The target is a DUF559 domain-containing protein from an unclassified Collinsella, and the sequence used may be just one domain of it. The site combines strands with neighbouring loops, offering charged side chains, nonpolar patches and exposed backbone. All structures and binding effects here are computational predictions, with no experimental measurements behind them.

Target sequence: MRYGNRFIAVSQLVPLGAASPFEVEAYLLLALPRSLGGEGFCGIELNVEVMLSTSARAIVGKSRVYIDLLLFSPDGRRQVAIECQGKASHGRAGDGLRDADRMTALQAMGYDVILLTHRQISDEDRFRAIVKAVCRMLDAEYRDKSSDEQRAETLLRSELFVDWTKLGVIDGKMPVRHKTARSWTAAVLSE

Starting nanobody (VHH): QVQLQESGGGLVQAGDSLRLSCTTSGSIDSINQIGWFRQAPGEEREFGASITRNGRPFYADSVKGRFTISRDNAKNTVYLQMNSLKAEDTAVYYCAAIRNGPSFGEEAIDYWGQGTQVTVSS

Co-folded model of the target and the binder:
Amino acid sequence: MRYGNRFIAVSQLVPLGAASPFEVEAYLLLALPRSLGGEGFCGIELNVEVMLSTSARAIVGKSRVYIDLLLFSPDGRRQVAIECQGKASHGRAGDGLRDADRMTALQAMGYDVILLTHRQISDEDRFRAIVKAVCRMLDAEYRDKSSDEQRAETLLRSELFVDWTKLGVIDGKMPVRHKTARSWTAAVLSE
Amino acid sequence: QVQLQESGGGLVQAGDSLRLSCTTSGSIDSINQIGWFRQAPGEEREFGASITRNGRPFYADSVKGRFTISRDNAKNTVYLQMNSLKAEDTAVYYCAAIRNGPSFGEEAIDYWGQGTQVTVSS
């Protein structure tokens, strides 16, 4: 059984707050259980409104920012803001701020902030380093993935990061779900 | 300056329920996270429960499943419903809030209430 059907089923669990295909891709890799290829971070929030402190307002001239992905430690006492590269330059999330301004405001308020790039997410080693950094910021232990968990991640990534030019779509060797995978890939890459 | 006022503490028997309230002097919508710490006699203050501006609750393992935190923005109030109380829940319960920023660690708390005593007799 291909994991494509499971991916489609769990992709329907992405909260309505996701603003872009990149945000959905990042959410799935971080939030899905390890058995489904993700990292198992529970309770990630999308497009989170944060009211700015007086000092942060003075820096950026706005009263609020919107965090792309907000991760919490299990007890909620620590948070990590993940900002998806390129989103803020178009005024998305309703705050009208550029990536740098948003990061400055959040950092001034004491948030741990990671600017996530597509290159970082699509490269397994770079992404693993990001996940380890997130765990350190949340005061959580990173556990190495089992063989089954690694296989699940490989399958998930093949559905998220399909290289259409190498797959030979016209020869019919694509998985049954290639149309859906192409749709997700096209949406993600249009960012 | 936000002021926090607790109420609802008291003496109860093990197995009983009790509901604490924490009322803020200003709009609770301006508070990023609010919740409860507790301090048993001779022990350090420890995290109990908290709730974010968006209504997301968090609990210490020792109270998970027995305590429920909630907020009523119209009343500027946070509630802690404490069910199935045990003798080890005996403590002074402090309302705590952060106005901005991410951390709800004791060292990051901006505002503290005066505390309310909860005593659970066995």

Residues are numbered sequentially along each chain, not by an antibody scheme. Initially, the binder's CDR2 meets target G43, E45, E49 and the F72–G76 stretch. Its CDR3 reaches target M51, S53, R77, Q79, G110 and Y111, while framework F47 rests against target D75 and R77. Each step makes replacements in the binder and is compared with the current lead, the best design so far.

## Step 1

F58E/N100Q is predicted to bind much more weakly. In the lead, CDR2 residue F58 lies against target F72, D75 and G76, and CDR3 residue N100 hydrogen-bonds to the target's M51 backbone. The variant cannot be placed reliably. Glutamate near target D75 could be repelled, but either replacement may be responsible.

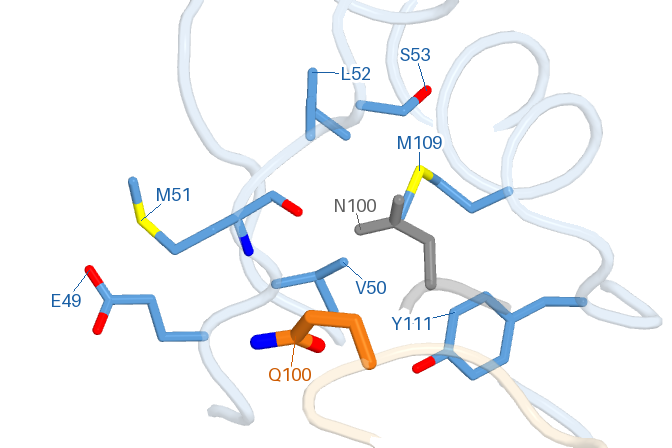
N100Q near target M51 and S53, with the old side chain gray, the new one orange and target residues blue. Throughout, dashed lines are the polar contacts of just the one model drawn; the description keeps to bonds found in a majority of the models.

## Step 2

Q33Y/P102W is a far poorer predicted binder. Q33 in CDR1 only grazes target G76 and Q79, whereas P102 in CDR3 nestles against target Q79, G110 and Y111. Two large rings may crowd this area, though no dependable pose emerges to confirm it.

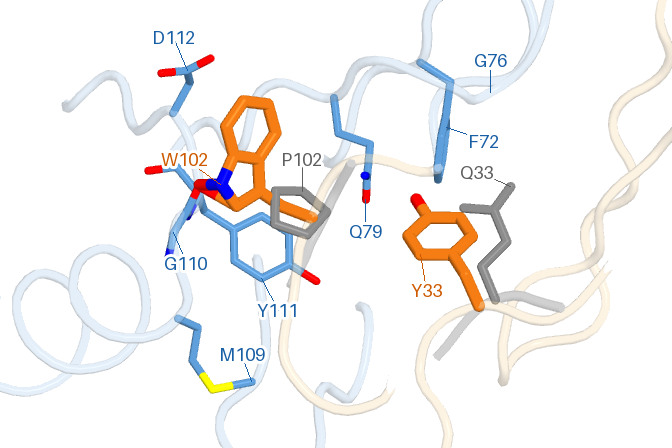
Q33Y/P102W with target G76, Q79, G110 and Y111.

## Step 3

With F58Q/N100Y/G101V, predicted binding is reduced. The binder gives up its ring beside target F72 and the asparagine bonded to target M51, and adds a branched side chain where CDR3's G101 skims target M109 and Y111. The variant's position is uncertain, so its contacts offer no explanation.

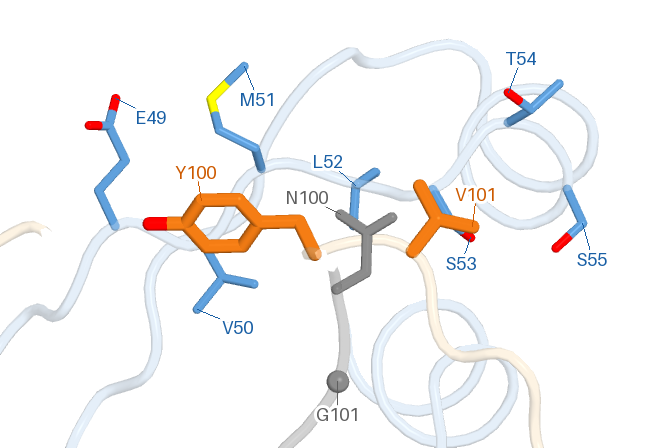
N100Y/G101V laid onto the earlier design's pose, near target E49 through S55.

## Step 4

F58N underperforms badly in silico, again without a trustworthy pose. This single replacement shows that position 58 matters. A small polar amide probably cannot cover target F72, D75 and G76 as the broad phenyl ring does.

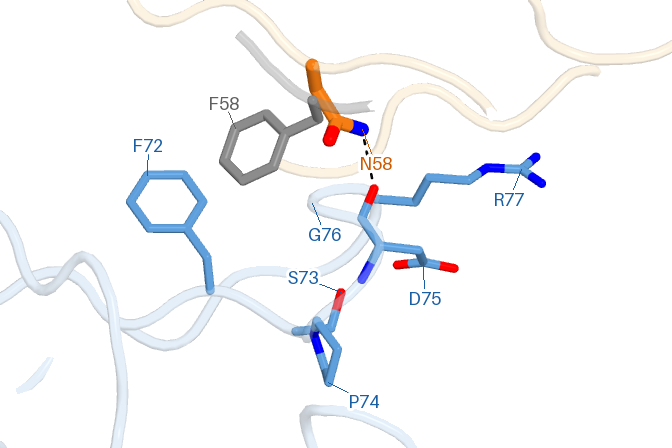
F58N beside target F72, D75 and G76.

## Step 5

For N100W/P102N/F104E, predicted binding falls sharply. All three sit in CDR3 and touch the target in the lead, with F104 lying against target R77 and hydrogen-bonding to it through the backbone. Glutamate might seem a natural partner for that arginine, but no reliable complex is modelled.

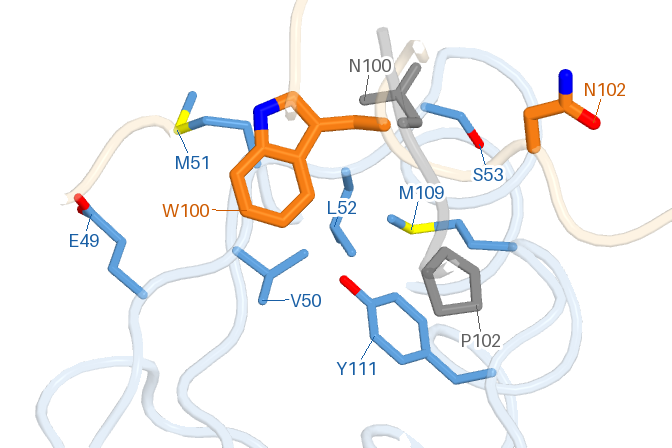
N100W/P102N laid onto the earlier design's pose, near target M51, S53, M109 and Y111.

## Step 6

Q33R is predicted to bind more tightly and becomes the current lead. Where glutamine only brushed the target, arginine hydrogen-bonds to the backbone of target G76, probably helped by its longer reach. The gain comes even though binder T52 loses its packing with target F72, and binder F104 with target R77.

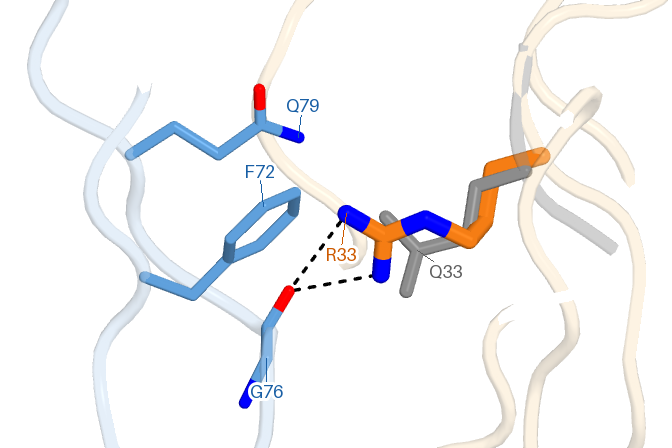
Q33R with target F72, G76 and Q79.

## Step 7

N32Q/S103N is a better predicted binder and is carried forward. In CDR1, Q32 extends a faint contact with target Y111 to V50 and M51. In CDR3, S103 now only grazes target R77, and N103 has no steady partner. Binder T52 regains target F72, while binder N100 loses its bond to target M51. These small shifts do not clearly explain the improvement.

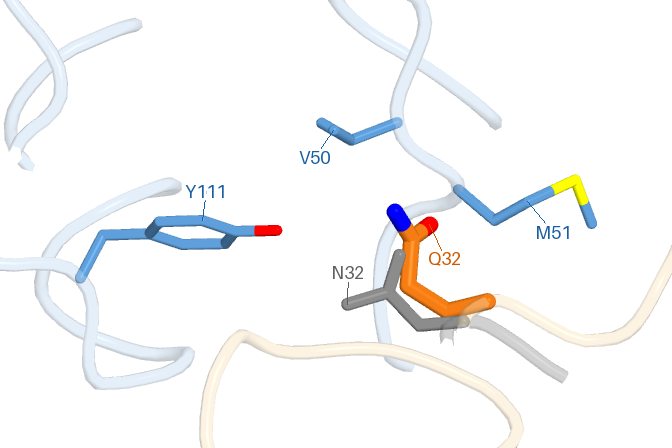
N32Q near target V50, M51 and Y111.

## Step 8

T52Q/R53K/G101Y is predicted to bind far more weakly. In the lead's CDR2, T52 touches target F72, and R53 forms a salt bridge with target E49 while lying near the like-charged target R64. Lysine keeps the charge, but the other two replacements add bulk. With no credible pose, the cause stays open.

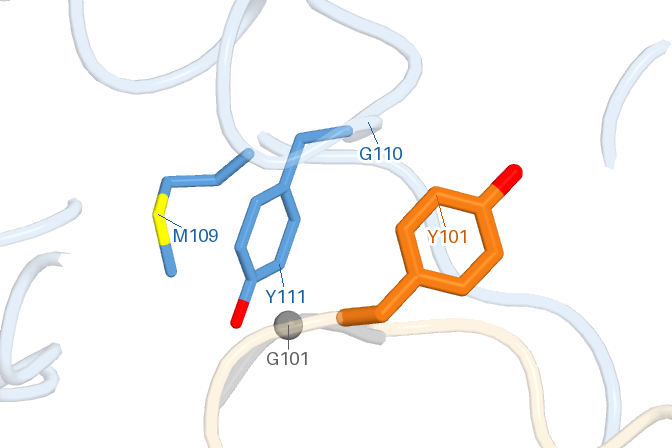
G101Y near target M109, G110 and Y111.

## Step 9

R33Q/N100G greatly reduces predicted binding. Returning to glutamine removes the hydrogen bond to target G76, consistent with step 6. Glycine also gives up N100's packing against target S53 and M109, leaving only light contact with target M51 and M109. Both losses may contribute.

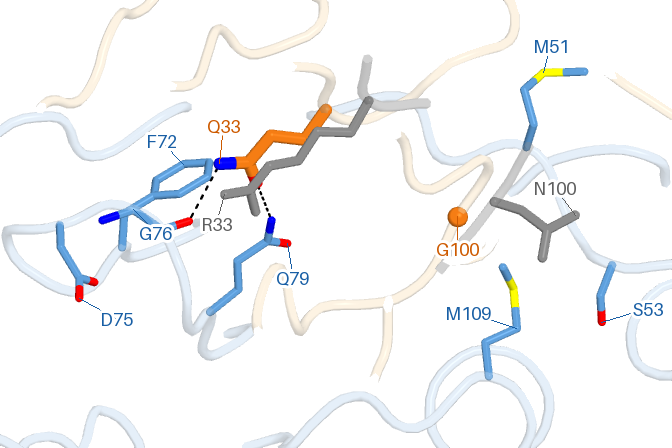
R33Q/N100G with target M51, S53, G76 and M109.

## Step 10

N54R/P102G/G105L outperforms the current lead in silico and replaces it. In CDR2, N54's hydrogen bond to target E45 becomes a salt bridge, and the arginine also bonds to the backbone of target L46 and N47 and lies along V48.

In CDR3, G102 sheds proline's packing but keeps the backbone bond to target Q79. L105 leans on target R77, where glycine had no steady contact. Binder F47 also gains packing with target R77, and binder N103 now engages target R78 and the Q79 backbone. The three replacements share the credit.

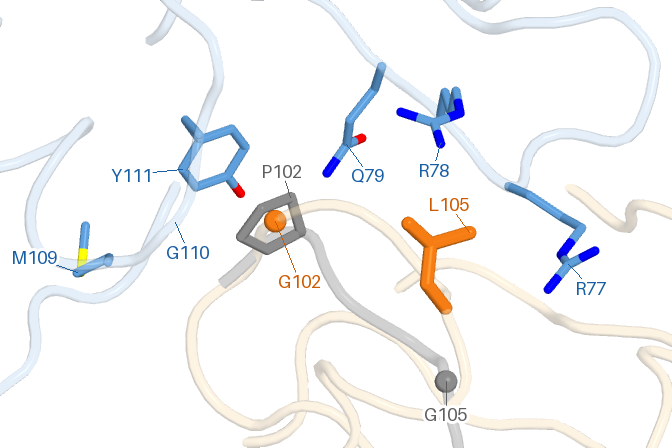
P102G/G105L with target R77, Q79, G110 and Y111.

## Step 11

Q32L/T52V/R54S is a much poorer predicted binder. Leucine cannot make the hydrogen bond that Q32 now forms with the target's E49 backbone. Valine still meets target F72, but serine shrinks R54's network to a hydrogen bond with target E45. Binder R53 and R56 trade their salt bridges to target E49 and E45 for bonds to target backbone. Weaker charge pairing is a plausible cause.

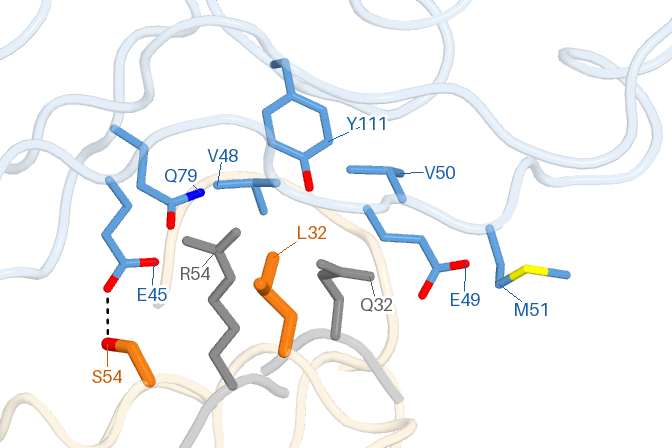
Q32L/R54S near target E45, V48, E49 and Y111.

## Step 12

With G101Y/G102M, predicted binding drops steeply. Unlike glycine, Y101 fits against target V48, L70, Q79 and Y111 and hydrogen-bonds to E45, while M102 keeps the backbone bond to target Q79. However, binder R53 and R56 lose their salt bridges. New contacts can apparently cost more than they return when they disturb existing ones.

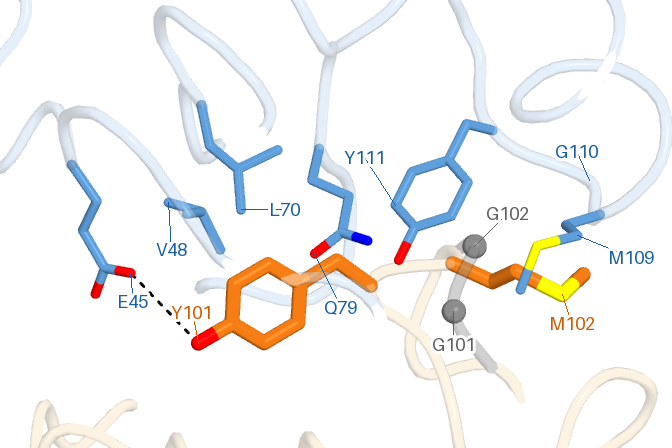
G101Y/G102M with target E45, V48, L70, Q79 and Y111.

## Step 13

F58Y leaves predicted binding essentially unchanged, and the current lead keeps F58. Tyrosine covers the same target F72, D75 and G76. Binder R54 and R56 lose their salt bridges to target E45, perhaps offset by new contacts from binder T52 to target E45 and from binder R33 to target F72.

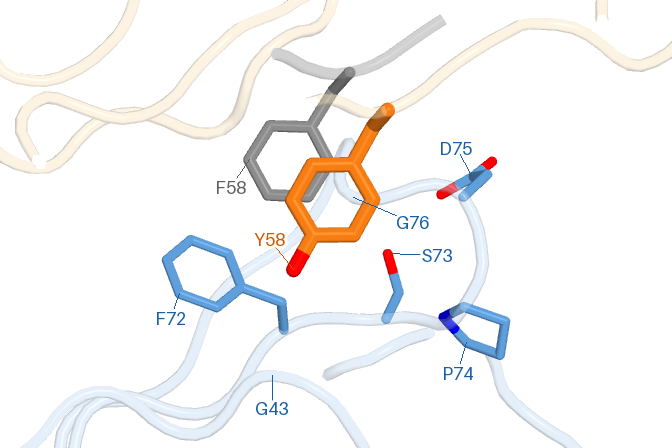
F58Y beside target F72, D75 and G76.

## Step 14

Q32E/F58M/E106D underperforms by a wide margin in silico. E32 loses the bond to the target's E49 backbone, and its negative charge may be unwelcome near that acid. M58 retains only target G76 among the ring's partners. In CDR3, D106 grazes target R77 just as E106 does. Binder T52, R53 and R54 also lose interactions, so the damage is widespread.

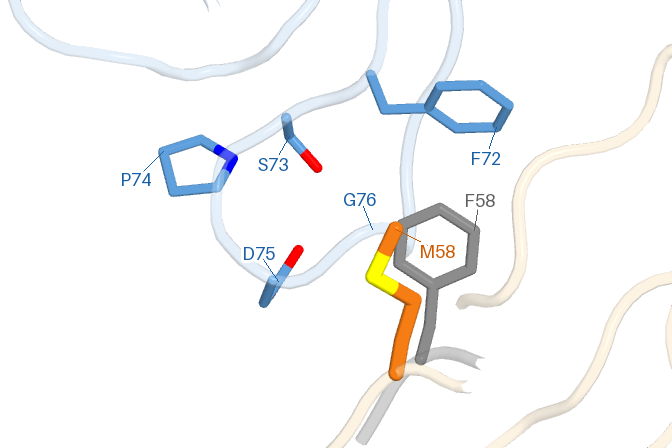
F58M beside target F72, D75 and G76.

## Step 15

F58H is predicted to bind more weakly. Histidine still meets target F72, D75 and G76, while binder R54 loses its salt bridge to target E45 and binder T52 gains a hydrogen bond there. Tyrosine tolerates a similar exchange, so histidine's smaller, more polar ring is the likelier explanation.

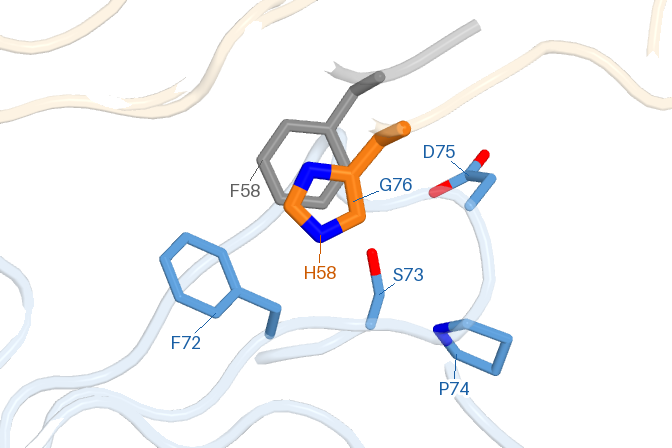
F58H beside target F72, D75 and G76.

## Step 16

R56E/Y59R/G101Q is a poorer predicted binder. Reversing the charge at CDR2 position 56 removes a salt bridge to target E45 and a bond to the target's G43 backbone. Nearby R59, like Y59, hardly reaches target D75. Q101 gains contacts with target V48, V50 and Y111, but binder R53 and R54 lose their salt bridges, leaving the acidic patch poorly matched.

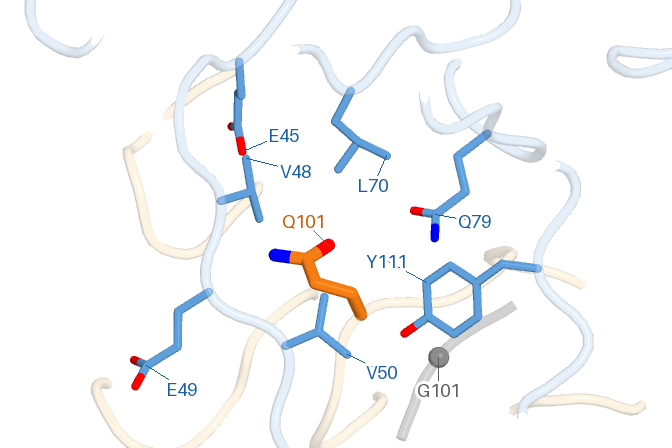
G101Q with target V48, V50 and Y111.

## Step 17

T52Y/R53Y/G102Y is expected to bind much more weakly. Y52 adds target L70 to its contact with F72. Y53 exchanges the salt bridge to target E49 for a bond to that residue's backbone and packing against target V48. Y102 touches target G110 but loses the backbone bond to target Q79. The added aromatic surface apparently fails to compensate.

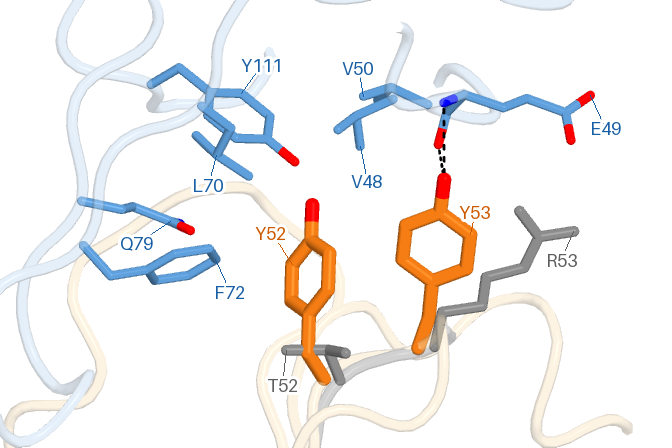
T52Y/R53Y with target V48, E49, L70 and F72.

## Step 18

For R53K/N100R, predicted binding is reduced. Lysine preserves the salt bridge to target E49. R100, however, bonds only to the target's A108 backbone, abandoning the lead's contacts with target M51, S53, M109 and Y111. Binder R54 and R56 also lose their salt bridges to target E45. Position 100 is the more obvious suspect, although it is not tested alone.

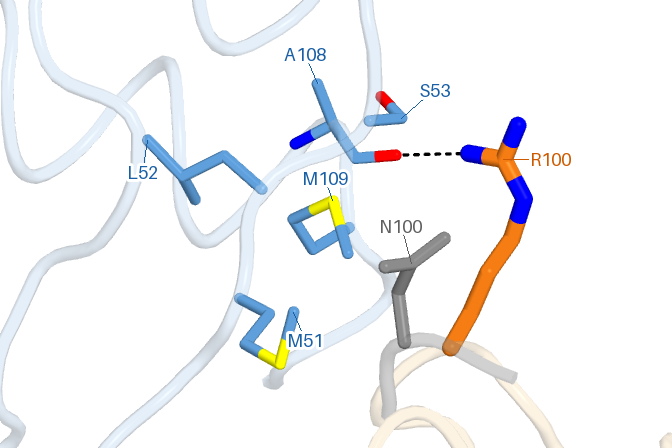
N100R near target M51, S53, A108 and M109.

## The overall best design

The best design comes from step 10 and carries N32Q/Q33R/N54R/P102G/S103N/G105L. It is predicted to bind far more tightly than the starting nanobody, with a confidently modelled interface.

Final sequence: QVQLQESGGGLVQAGDSLRLSCTTSGSIDSIQRIGWFRQAPGEEREFGASITRRGRPFYADSVKGRFTISRDNAKNTVYLQMNSLKAEDTAVYYCAAIRNGGNFLEEAIDYWGQGTQVTVSS

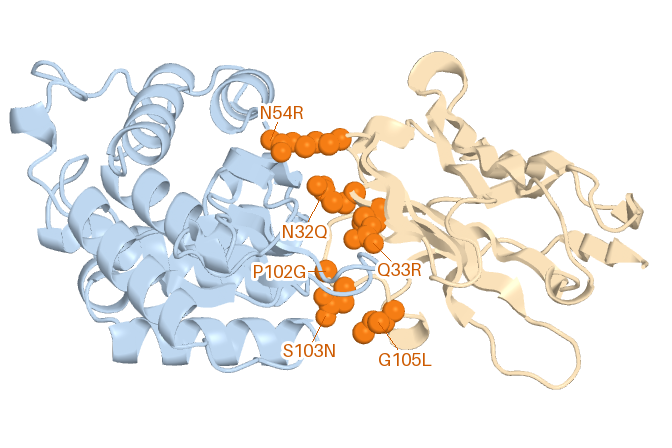
The final complex, with the target pale blue, the binder pale orange and side chains that differ from the start as orange spheres.

## What this target wants

The predictions favor a positively charged CDR2 facing the target's acidic strand residues, with binder R53 pairing with target E49, and binder R54 and R56 with target E45. They also favor phenylalanine or tyrosine at binder position 58, covering target F72, D75 and G76, with compact T52 alongside. In CDR1, arginine at position 33 reaches the target's G76 backbone and Q32 bonds to its E49 backbone. The evidence for positions 33 and 58 is firmest because they are changed individually.

In the favored CDR3, N100 bonds to the target's M51 backbone, and glycines occupy positions 101 and 102. The backbones of binder G102 and F104 bond to target Q79 and R77, respectively. Binder N103 engages target R78, Q79 and D112, while binder L105 and framework F47 supply nonpolar surface against target R77.

The predictions argue against asparagine or histidine at binder position 58. Less certainly, since these replacements come in groups, they discourage acids at binder positions 32, 56 and 58, replacing N100, and adding bulk at 52, 101 or 102. Extra packing tends not to pay when it comes at the expense of established salt bridges and hydrogen bonds.